The nanobody covered a largely helical surface of its target, a phage tail assembly protein, where hydrophobic side chains lay among acidic, basic and polar ones.

Target sequence: MPLKPLLLNKKTFTFRDGQSVELHEPTLFQLQKANKAGDDVAQIKSLLFDCTMGELDERFLNGLPLEEFERLAKLVSEFRGIDSKNLDRV

Starting nanobody: QVQLQESGGGLVQAGGSLRLSCAASGNISLLGAIGWYRQAPGKERELVASIIGFDDTDYADSVKGRFTISRDNAKNTVYLQMNSLKPEDTAVYYCAAAGFAAMFLPVLEESDYKYWGQGTQVTVSS

Co-folded model of the target and the binder:
Amino acid sequence: MPLKPLLLNKKTFTFRDGQSVELHEPTLFQLQKANKAGDDVAQIKSLLFDCTMGELDERFLNGLPLEEFERLAKLVSEFRGIDSKNLDRV
Amino acid sequence: QVQLQESGGGLVQAGGSLRLSCAASGNISLLGAIGWYRQAPGKERELVASIIGFDDTDYADSVKGRFTISRDNAKNTVYLQMNSLKPEDTAVYYCAAAGFAAMFLPVLEESDYKYWGQGTQVTVSS
Repeated sequence: MPLKPLLLNKKTFTFRDGQSVELHEPTLFQLQKANKAGDDVAQIKSLLFDCTMGELDERFLNGLPLEEFERLAKLVSEFRGIDSKNLDRV
Repeated sequence: QVQLQESGGGLVQAGGSLRLSCAASGNISLLGAIGWYRQAPGKERELVASIIGFDDTDYADSVKGRFTISRDNAKNTVYLQMNSLKPEDTAVYYCAAAGFAAMFLPVLEESDYKYWGQGTQVTVSS
């Protein structure tokens, strides 16, 4: 039997007007794709598109106030498995 | 595109302190990593200190306990506080940054840093 894909961790983001979207943690492929995108903004847009399964497309993202875009990027950054320095138990 | 400008370099006696600043034109909270490299004459450029993601800091062994990297998002600026300076710390110091996705890399290398300042000279006399 082939292995099934793992379920991805999820977070909910709520915009200032009360709308919400669900973000999935990035997959390795999505990270590789984002790393090849252009500048820092292009990389964030790539991850936001993929992590919302296309719900946050470029047209929507380009219309966001800067503060809301920054809040979204911060939420994505929280999927980084933080503080490996605390994992030194052997 | 992010532009980085270092300041705060200069001449200091051994045992002294300096604080380097790196002002960014773009929002530093949207970068995957930002940090300081240095290059002494005749040597390869080396990582001194970095912030990866929001608050994951790292230091070269040669500067641990003497240097502190920090950032002020309101001022869009990263700092390197350098205490107990030694002649061996003499180098050109560069601010460098990597794009957002780089915070997810298992190991960041110099080639992952796409944005570089022009450098500021630090000279530590005996």

All structures and changes in binding described here were computed, and none was measured. Residues are numbered sequentially along each chain, without an antibody numbering scheme.

At the start, the binder's CDR3 loop laid Phe100, Ala101, Met103 and Phe104 against the helices. In CDR1, Leu30 touched target Ile44, Phe69 and Glu70, while Ile52 and Asp56 of CDR2 met target Arg80. Each mutant was made from the best design so far, the incumbent, and compared with it.

## Mutant 1: Met103Gln

Here Met103Gln kept predicted binding steady. Methionine had rested against target Ser77 and Arg80, with a backbone hydrogen bond to the arginine. Glutamine, similar in length but polar, preserved these contacts and added a hydrogen bond to Ser77. Elsewhere, binder Tyr115 lost its hydrogen bond to the backbone of target Asp40, so gain and loss may have cancelled. The starting design remained the incumbent.

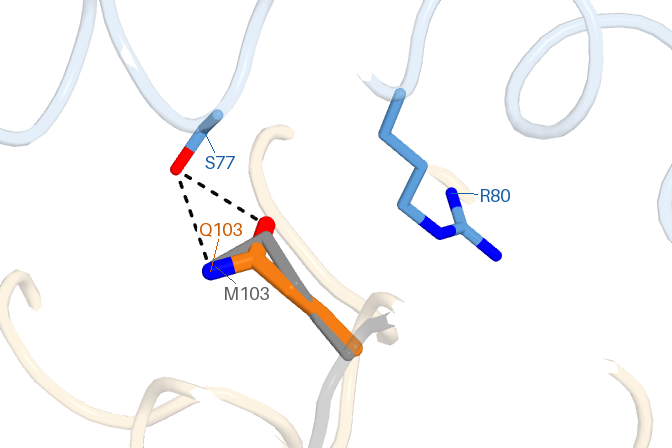
Met103Gln beside target Ser77 and Arg80, with the old side chain gray, the new one orange and target residues blue. Here and below, any dashes link polar atoms that lie close in one sampled model; the text goes by what most predictions agree on, which may be fewer bonds.

## Mutant 2: Leu31Ala, Ile52Pro and Ala101Glu

The Leu31Ala, Ile52Pro and Ala101Glu mutant seemed, by prediction, to bind far less strongly than the incumbent. Binder Leu31 had touched target Asp40, Ile52 had touched target Arg80, and Ala101 had sat against target Ala34, Asn35 and Gln43. The mutant could not be placed reliably on the target. Proline may have distorted CDR2, or glutamate may have been costly to bury, but these effects could not be separated. None of the substitutions was kept.

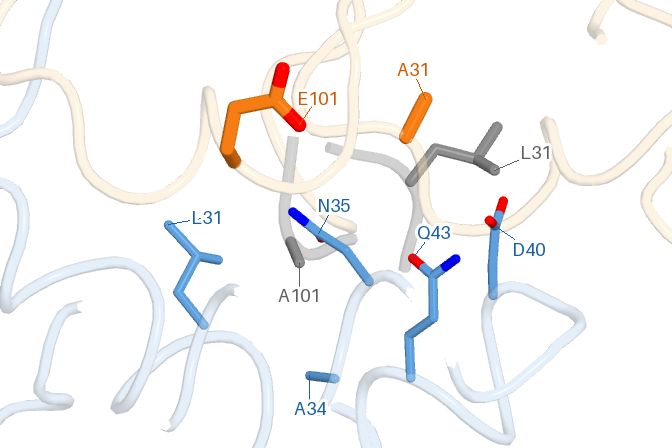
Ala101Glu and Leu31Ala in the binder, with target Leu31, Ala34, Asn35, Asp40 and Gln43.

## Mutant 3: Ile28Leu, Phe54Tyr and Ala101Leu

Together, Ile28Leu, Phe54Tyr and Ala101Leu seemed to help modelled binding. Binder position 28, in CDR1, made no lasting contact before or after. In CDR2, Tyr54 leaned on target Lys74, which phenylalanine had only grazed. Leu101 kept the contacts with target Ala34 and Asn35 and packed against Gln43, replacing a backbone hydrogen bond.

The binder also shifted. Its Lys114 formed a salt bridge with target Asp40, and its Tyr115 packed against and hydrogen-bonded to the same residue. Binder Leu31 left Asp40, while Phe100 lost its hydrogen bond to target Gln43 and its contact with Leu47. The larger leucine plausibly filled space better, though no single substitution could be credited. All three entered the new incumbent.

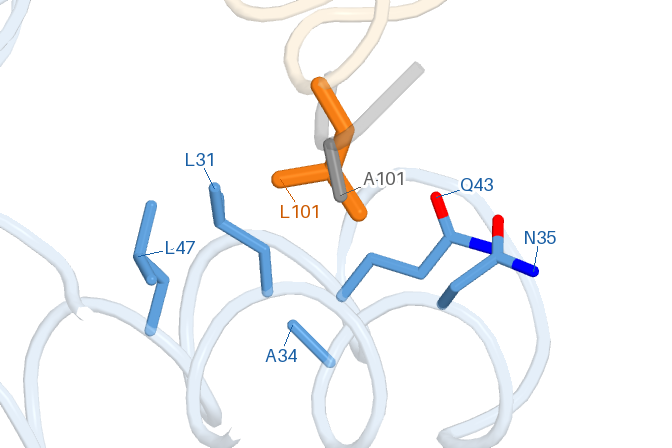
Ala101Leu with target Leu31, Ala34, Asn35, Gln43 and Leu47.

## Mutant 4: Leu30Met

Leu30Met was expected to improve binding. Both side chains at this CDR1 position lay against target Ile44 and Phe69. Elsewhere, binder Leu101 reached target Leu47, and binder Asp56 stopped packing against target Arg80. Unbranched, flexible methionine may have fitted the hydrophobic patch more easily, although its unchanged partners offered little evidence. Met30 was carried forward.

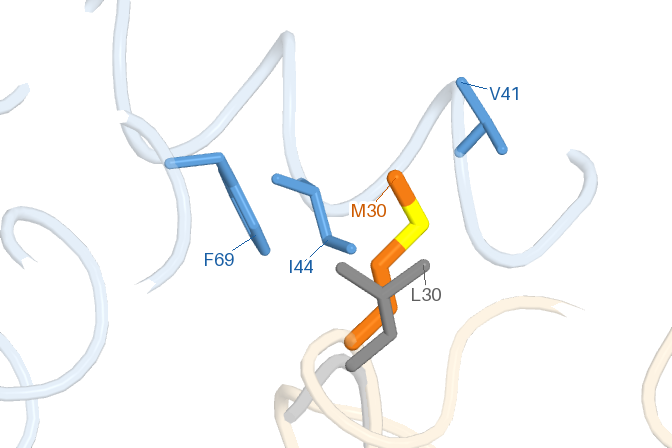
Leu30Met with target Val41, Ile44 and Phe69.

## Mutant 5: Tyr54Phe and Leu101Ala

In this model, Tyr54Phe with Leu101Ala appeared to leave the nanobody far worse at binding. Both substitutions restored starting residues. Phe54 kept target Lys74 but lost Ser77, while Ala101 lost target Leu47 and regained its backbone hydrogen bond to Gln43.

As the binder moved, its Phe100 recovered contacts with target Gln43 and Leu47, and its Met30 reached target Glu70. However, binder Ser29 left Glu70 and binder Phe104 left target Pro26. Recovered backbone hydrogen bonds apparently could not make up for the altered packing. The incumbent stood.

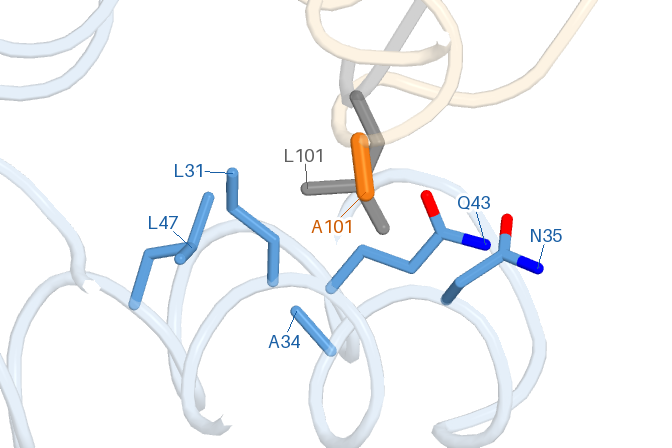
Leu101Ala with target Leu31, Ala34, Asn35, Gln43 and Leu47.

## Mutant 6: Ser29Ile and Tyr54Glu

Here Ser29Ile with Tyr54Glu held computed binding about level. Binder position 29 switched from target Glu70 to Lys74. Glu54 made a salt bridge with that lysine in place of tyrosine's packing against it and Ser77. In the shifted complex, binder Asn27 and Met30 met target Glu70, and Met30 also met target Ala73, but binder Leu101 lost target Leu47. Charge pairing may have roughly repaid the lost packing. Neither substitution was retained.

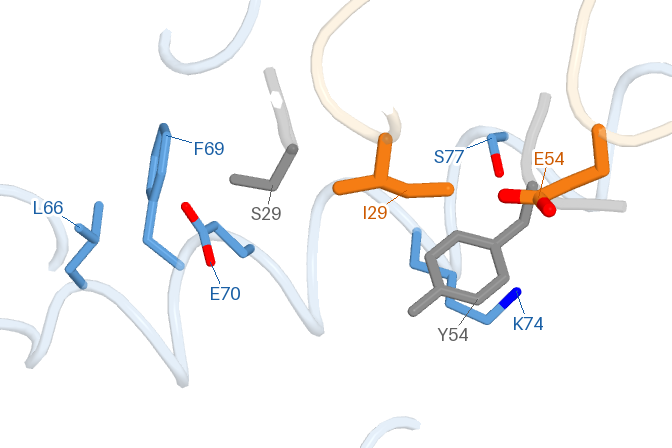
Ser29Ile and Tyr54Glu with target Leu66, Phe69, Glu70, Lys74 and Ser77.

## Mutant 7: Tyr54Asp and Leu108Tyr

The Tyr54Asp and Leu108Tyr mutant was predicted to bind about as strongly as the incumbent. Aspartate also paired with target Lys74, while CDR3 position 108 had no stable target contact in either form. The binder shifted again, bringing its Asn27 and Met30 onto target Glu70 as its Ser29 came away. Met30 also gained target Ala73 and lost Ile44. Once more a new salt bridge came without a net benefit, and the incumbent stayed.

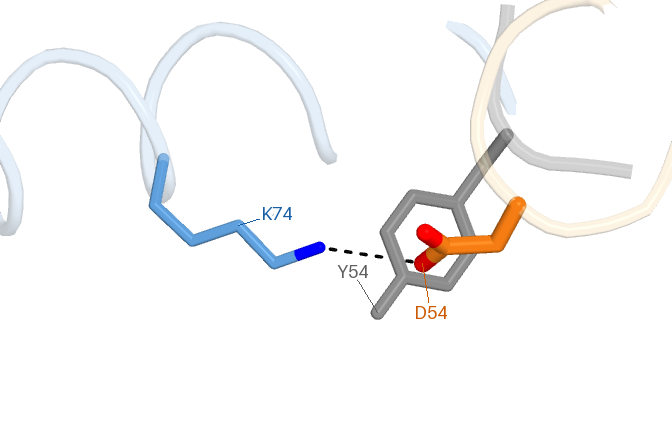
Tyr54Asp beside target Lys74, with the old binder superimposed on the new pose.

## Mutant 8: Gly99Ser

Gly99Ser seemed not to matter for predicted binding. This CDR3 glycine had only brushed target Asp40, and serine brushed both Asp40 and Gln43. There was apparently room for a small side chain, but its hydroxyl found no firm partner. Glycine was retained.

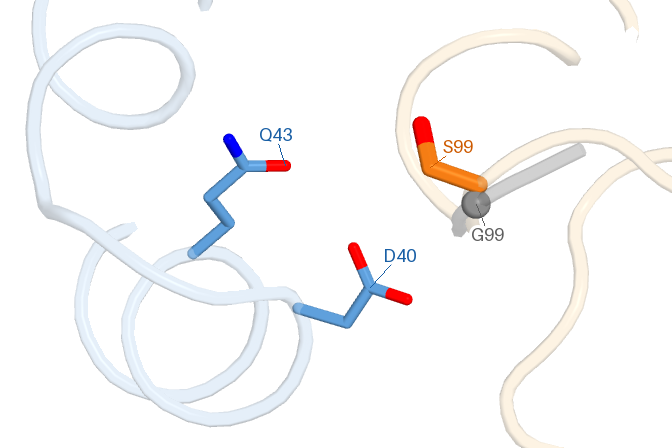
Gly99Ser with target Asp40 and Gln43.

## Mutant 9: Met103Gln

Met103Gln, now made in the current incumbent, was expected to weaken binding. Glutamine again hydrogen-bonded to target Ser77, packed against Ser77 and Arg80, and kept the backbone bond to Arg80. This time the binder shifted, and its Ser29 lost target Glu70. The local contacts did not explain the decline, and the substitution was dropped. Comparison with mutant 1 showed that a change tolerated in one background could carry a cost in another.

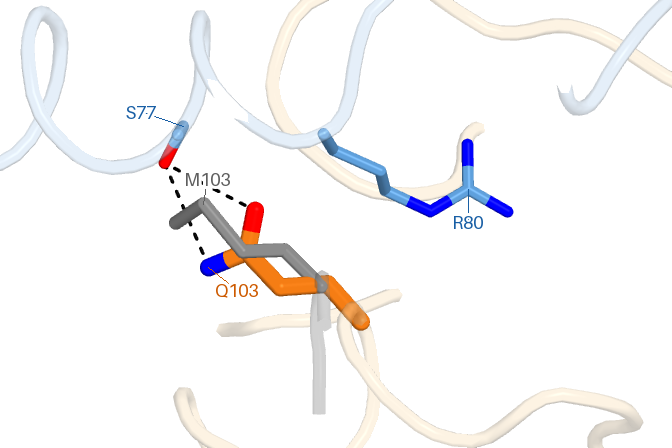
Met103Gln with target Ser77 and Arg80.

## Mutant 10: Asn27Ser and Leu31Phe

In this model, Asn27Ser with Leu31Phe appeared to make the nanobody better at binding. In CDR1, Asn27 had been making only glancing contact with target Leu66, whereas Ser27 hydrogen-bonded to target Glu70. Binder Phe31, like the leucine it replaced, had no persistent target contact, and neighbouring Met30 gained target Val41.

A hydroxyl suits a carboxylate partner, which made serine a plausible contributor, but phenylalanine could also have helped by shaping the loop. Both substitutions passed into the new incumbent.

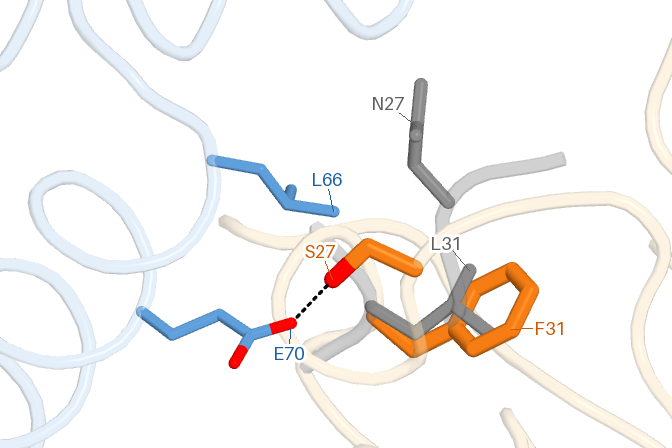
Asn27Ser and Leu31Phe in the binder, with target Leu66 and Glu70.

## Mutant 11: Tyr54Phe

Here Tyr54Phe left predicted binding about the same. Tyrosine had lain against target Lys74, and phenylalanine touched Ala73 and Ser77 as well. The hydroxyl therefore looked dispensable. This pointed to Leu101Ala as the likelier source of the loss in mutant 5, although the backgrounds differed. Tyr54 stayed.

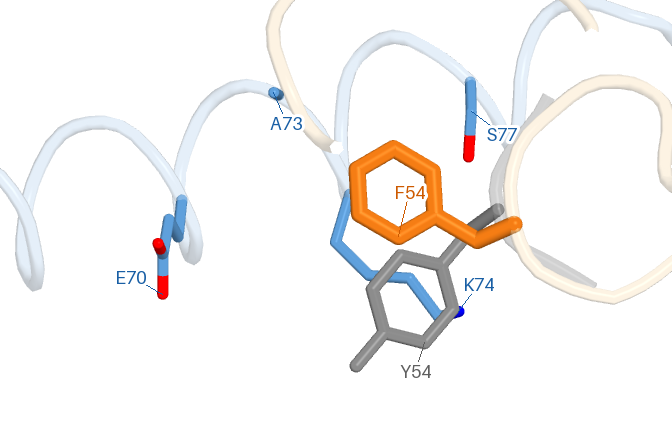
Tyr54Phe with target Glu70, Ala73, Lys74 and Ser77.

## Mutant 12: Leu101Val, Met103Leu and Phe104Tyr

The Leu101Val, Met103Leu and Phe104Tyr mutant seemed in the computation to bind far less strongly than the incumbent. Leu101 had spanned target Ala34, Asn35, Gln43 and Leu47, and Met103 had covered target Ser77 and Arg80. Phe104 had nestled among target Pro26, Leu31, Val76, Phe79 and Arg80.

No dependable complex emerged, so the cause remained uncertain. Each change looked conservative, yet valine shortened the reach, leucine added a branch, and tyrosine brought a hydroxyl to a mostly nonpolar site. All three were discarded.

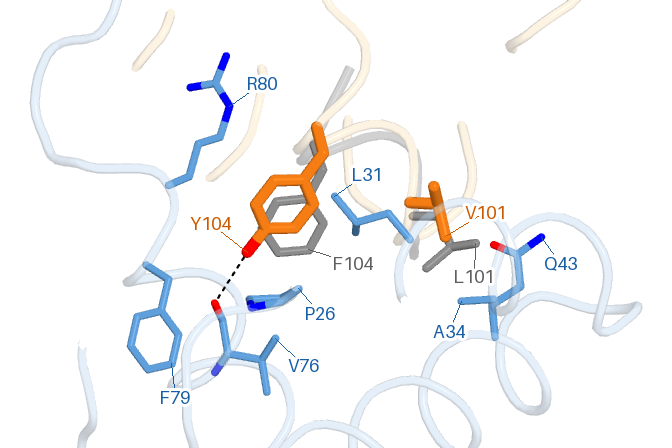
Phe104Tyr and Leu101Val with target Pro26, Leu31, Ala34, Gln43, Val76, Phe79 and Arg80.

## Mutant 13: Tyr54Phe, Leu101Ala and Met103Pro

Combining Tyr54Phe, Leu101Ala and Met103Pro seemed to hurt modelled binding severely. The old residues had engaged target Lys74, the patch around Leu47, and Ser77 with Arg80, respectively, but the new ones could not be located with confidence. Since Tyr54Phe alone had been tolerated, suspicion fell on CDR3. Alanine removed hydrophobic bulk there, and proline may have constrained a backbone that had hydrogen-bonded to target Arg80. The incumbent was unchanged.

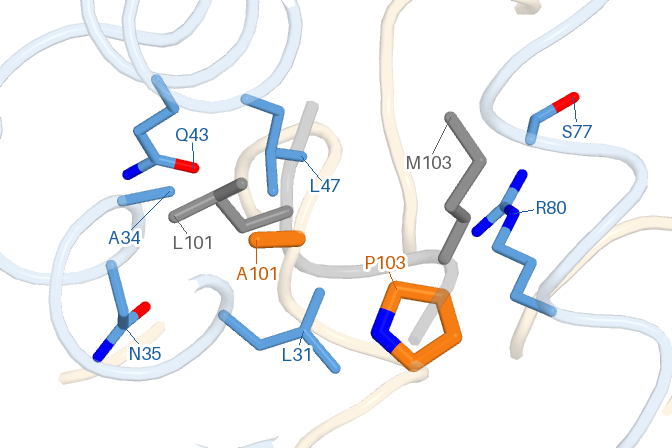
Leu101Ala and Met103Pro with target Leu31, Ala34, Asn35, Gln43, Leu47, Ser77 and Arg80.

## Mutant 14: Ser29Met and Tyr54Asp

Ser29Met with Tyr54Asp was expected to weaken binding greatly. Ser29 had sat against target Phe69 and Glu70, whereas methionine went to target Lys74, with which Asp54 now formed a salt bridge. Binder Met30 lost target Val41, and binder Phe104 lost target Phe79. Those hydrophobic losses may have mattered, but similar substitutions had been tolerated in mutants 6 and 7, and the contacts did not fully explain so large a drop. Neither change was kept.

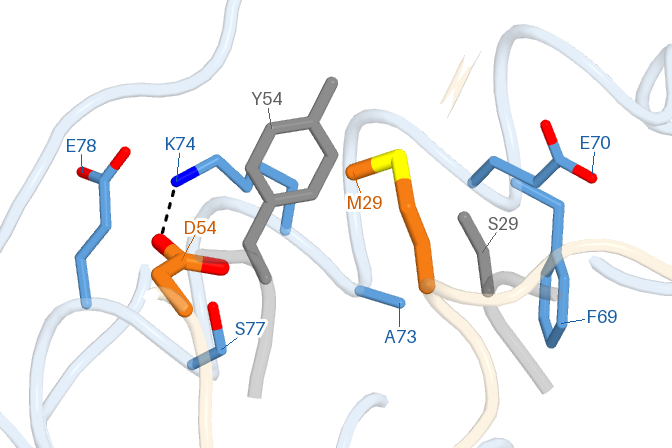
Ser29Met and Tyr54Asp with target Phe69, Glu70, Ala73, Lys74, Ser77 and Glu78.

## Mutant 15: Phe100Ile and Leu101Ser

In this model, Phe100Ile with Leu101Ser appeared to leave the nanobody much worse at binding. Phe100 had covered target Ile44, Ala73 and Val76, while Leu101 had reached target Ala34, Asn35, Gln43 and Leu47. The mutant had no trustworthy placement. Shrinking two adjacent hydrophobic side chains, and making one polar, probably removed too much packing. Both substitutions were rejected.

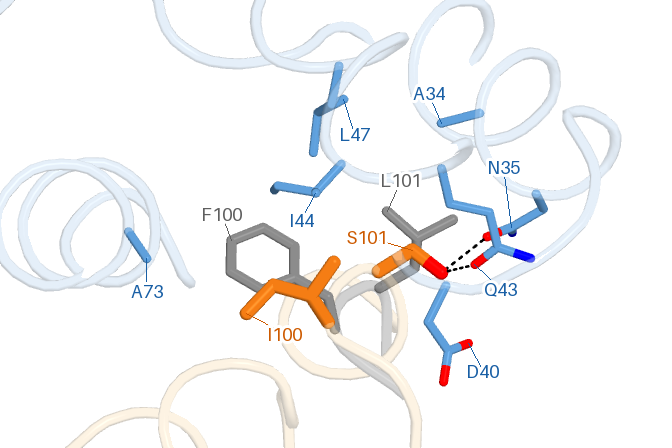
Leu101Ser and Phe100Ile with target Ala34, Asn35, Asp40, Gln43, Ile44, Leu47 and Ala73.

## Mutant 16: Ile52Leu, Asp56Tyr and Phe100Gly

Here Ile52Leu, Asp56Tyr and Phe100Gly sharply lowered predicted binding. Ile52 had packed against target Arg80, Asp56 had paired with its charge, and Phe100 had lain on target Ile44, Ala73 and Val76. No reliable arrangement was found for the mutant. Losing the ring at 100 or the charge at 56 could each have been damaging, but no substitution was tested alone, and none was kept.

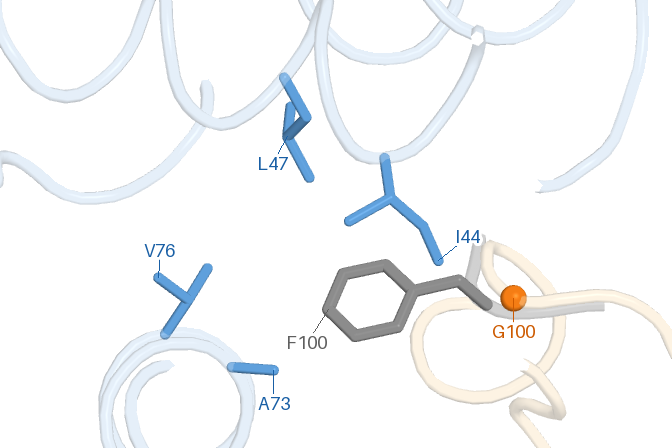
Phe100Gly with target Ile44, Leu47, Ala73 and Val76.

## The final design and the target's preferences

The best design was mutant 10, predicted to bind far better than the start, with a confidently modelled interface. It carried Asn27Ser, Ile28Leu, Leu30Met, Leu31Phe, Phe54Tyr and Ala101Leu.

Final nanobody: QVQLQESGGGLVQAGGSLRLSCAASGSLSMFGAIGWYRQAPGKERELVASIIGYDDTDYADSVKGRFTISRDNAKNTVYLQMNSLKPEDTAVYYCAAAGFLAMFLPVLEESDYKYWGQGTQVTVSS

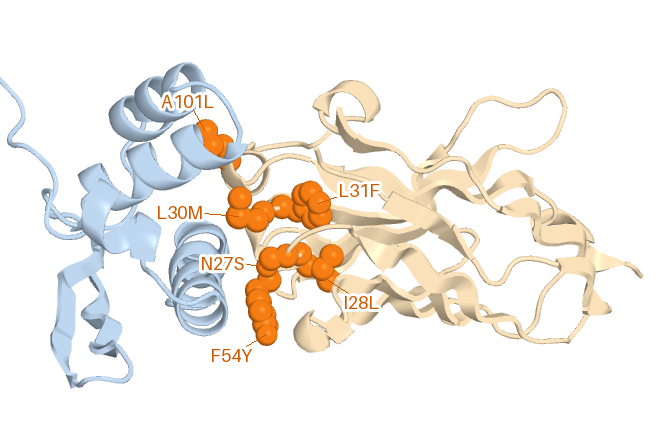
The whole final complex, with the target pale blue, the binder pale orange and side chains that differ from the start as orange spheres.

The predictions favored large hydrophobic side chains in CDR3: Phe100 on target Ile44, Ala73 and Val76, Leu101 reaching target Leu47, Met103 along target Ser77 and Arg80, and Phe104 among target Pro26, Leu31, Val76 and Phe79. In CDR1 they favored flexible Met30 on target Val41, Ile44 and Phe69. Around this core, the preferred design offered polar partners: Ser27 for target Glu70, Asp56 for target Arg80, and Lys114 and Tyr115 for target Asp40. Binder position 54 accepted either tyrosine or phenylalanine against target Lys74, while mutants with an acid there brought no gain.

The predictions disfavored combinations that shrank the CDR3 core or put charge, polarity or proline into it, though most of that evidence came from several substitutions made at once. An added hydrogen bond or salt bridge was not in itself enough to improve predicted binding.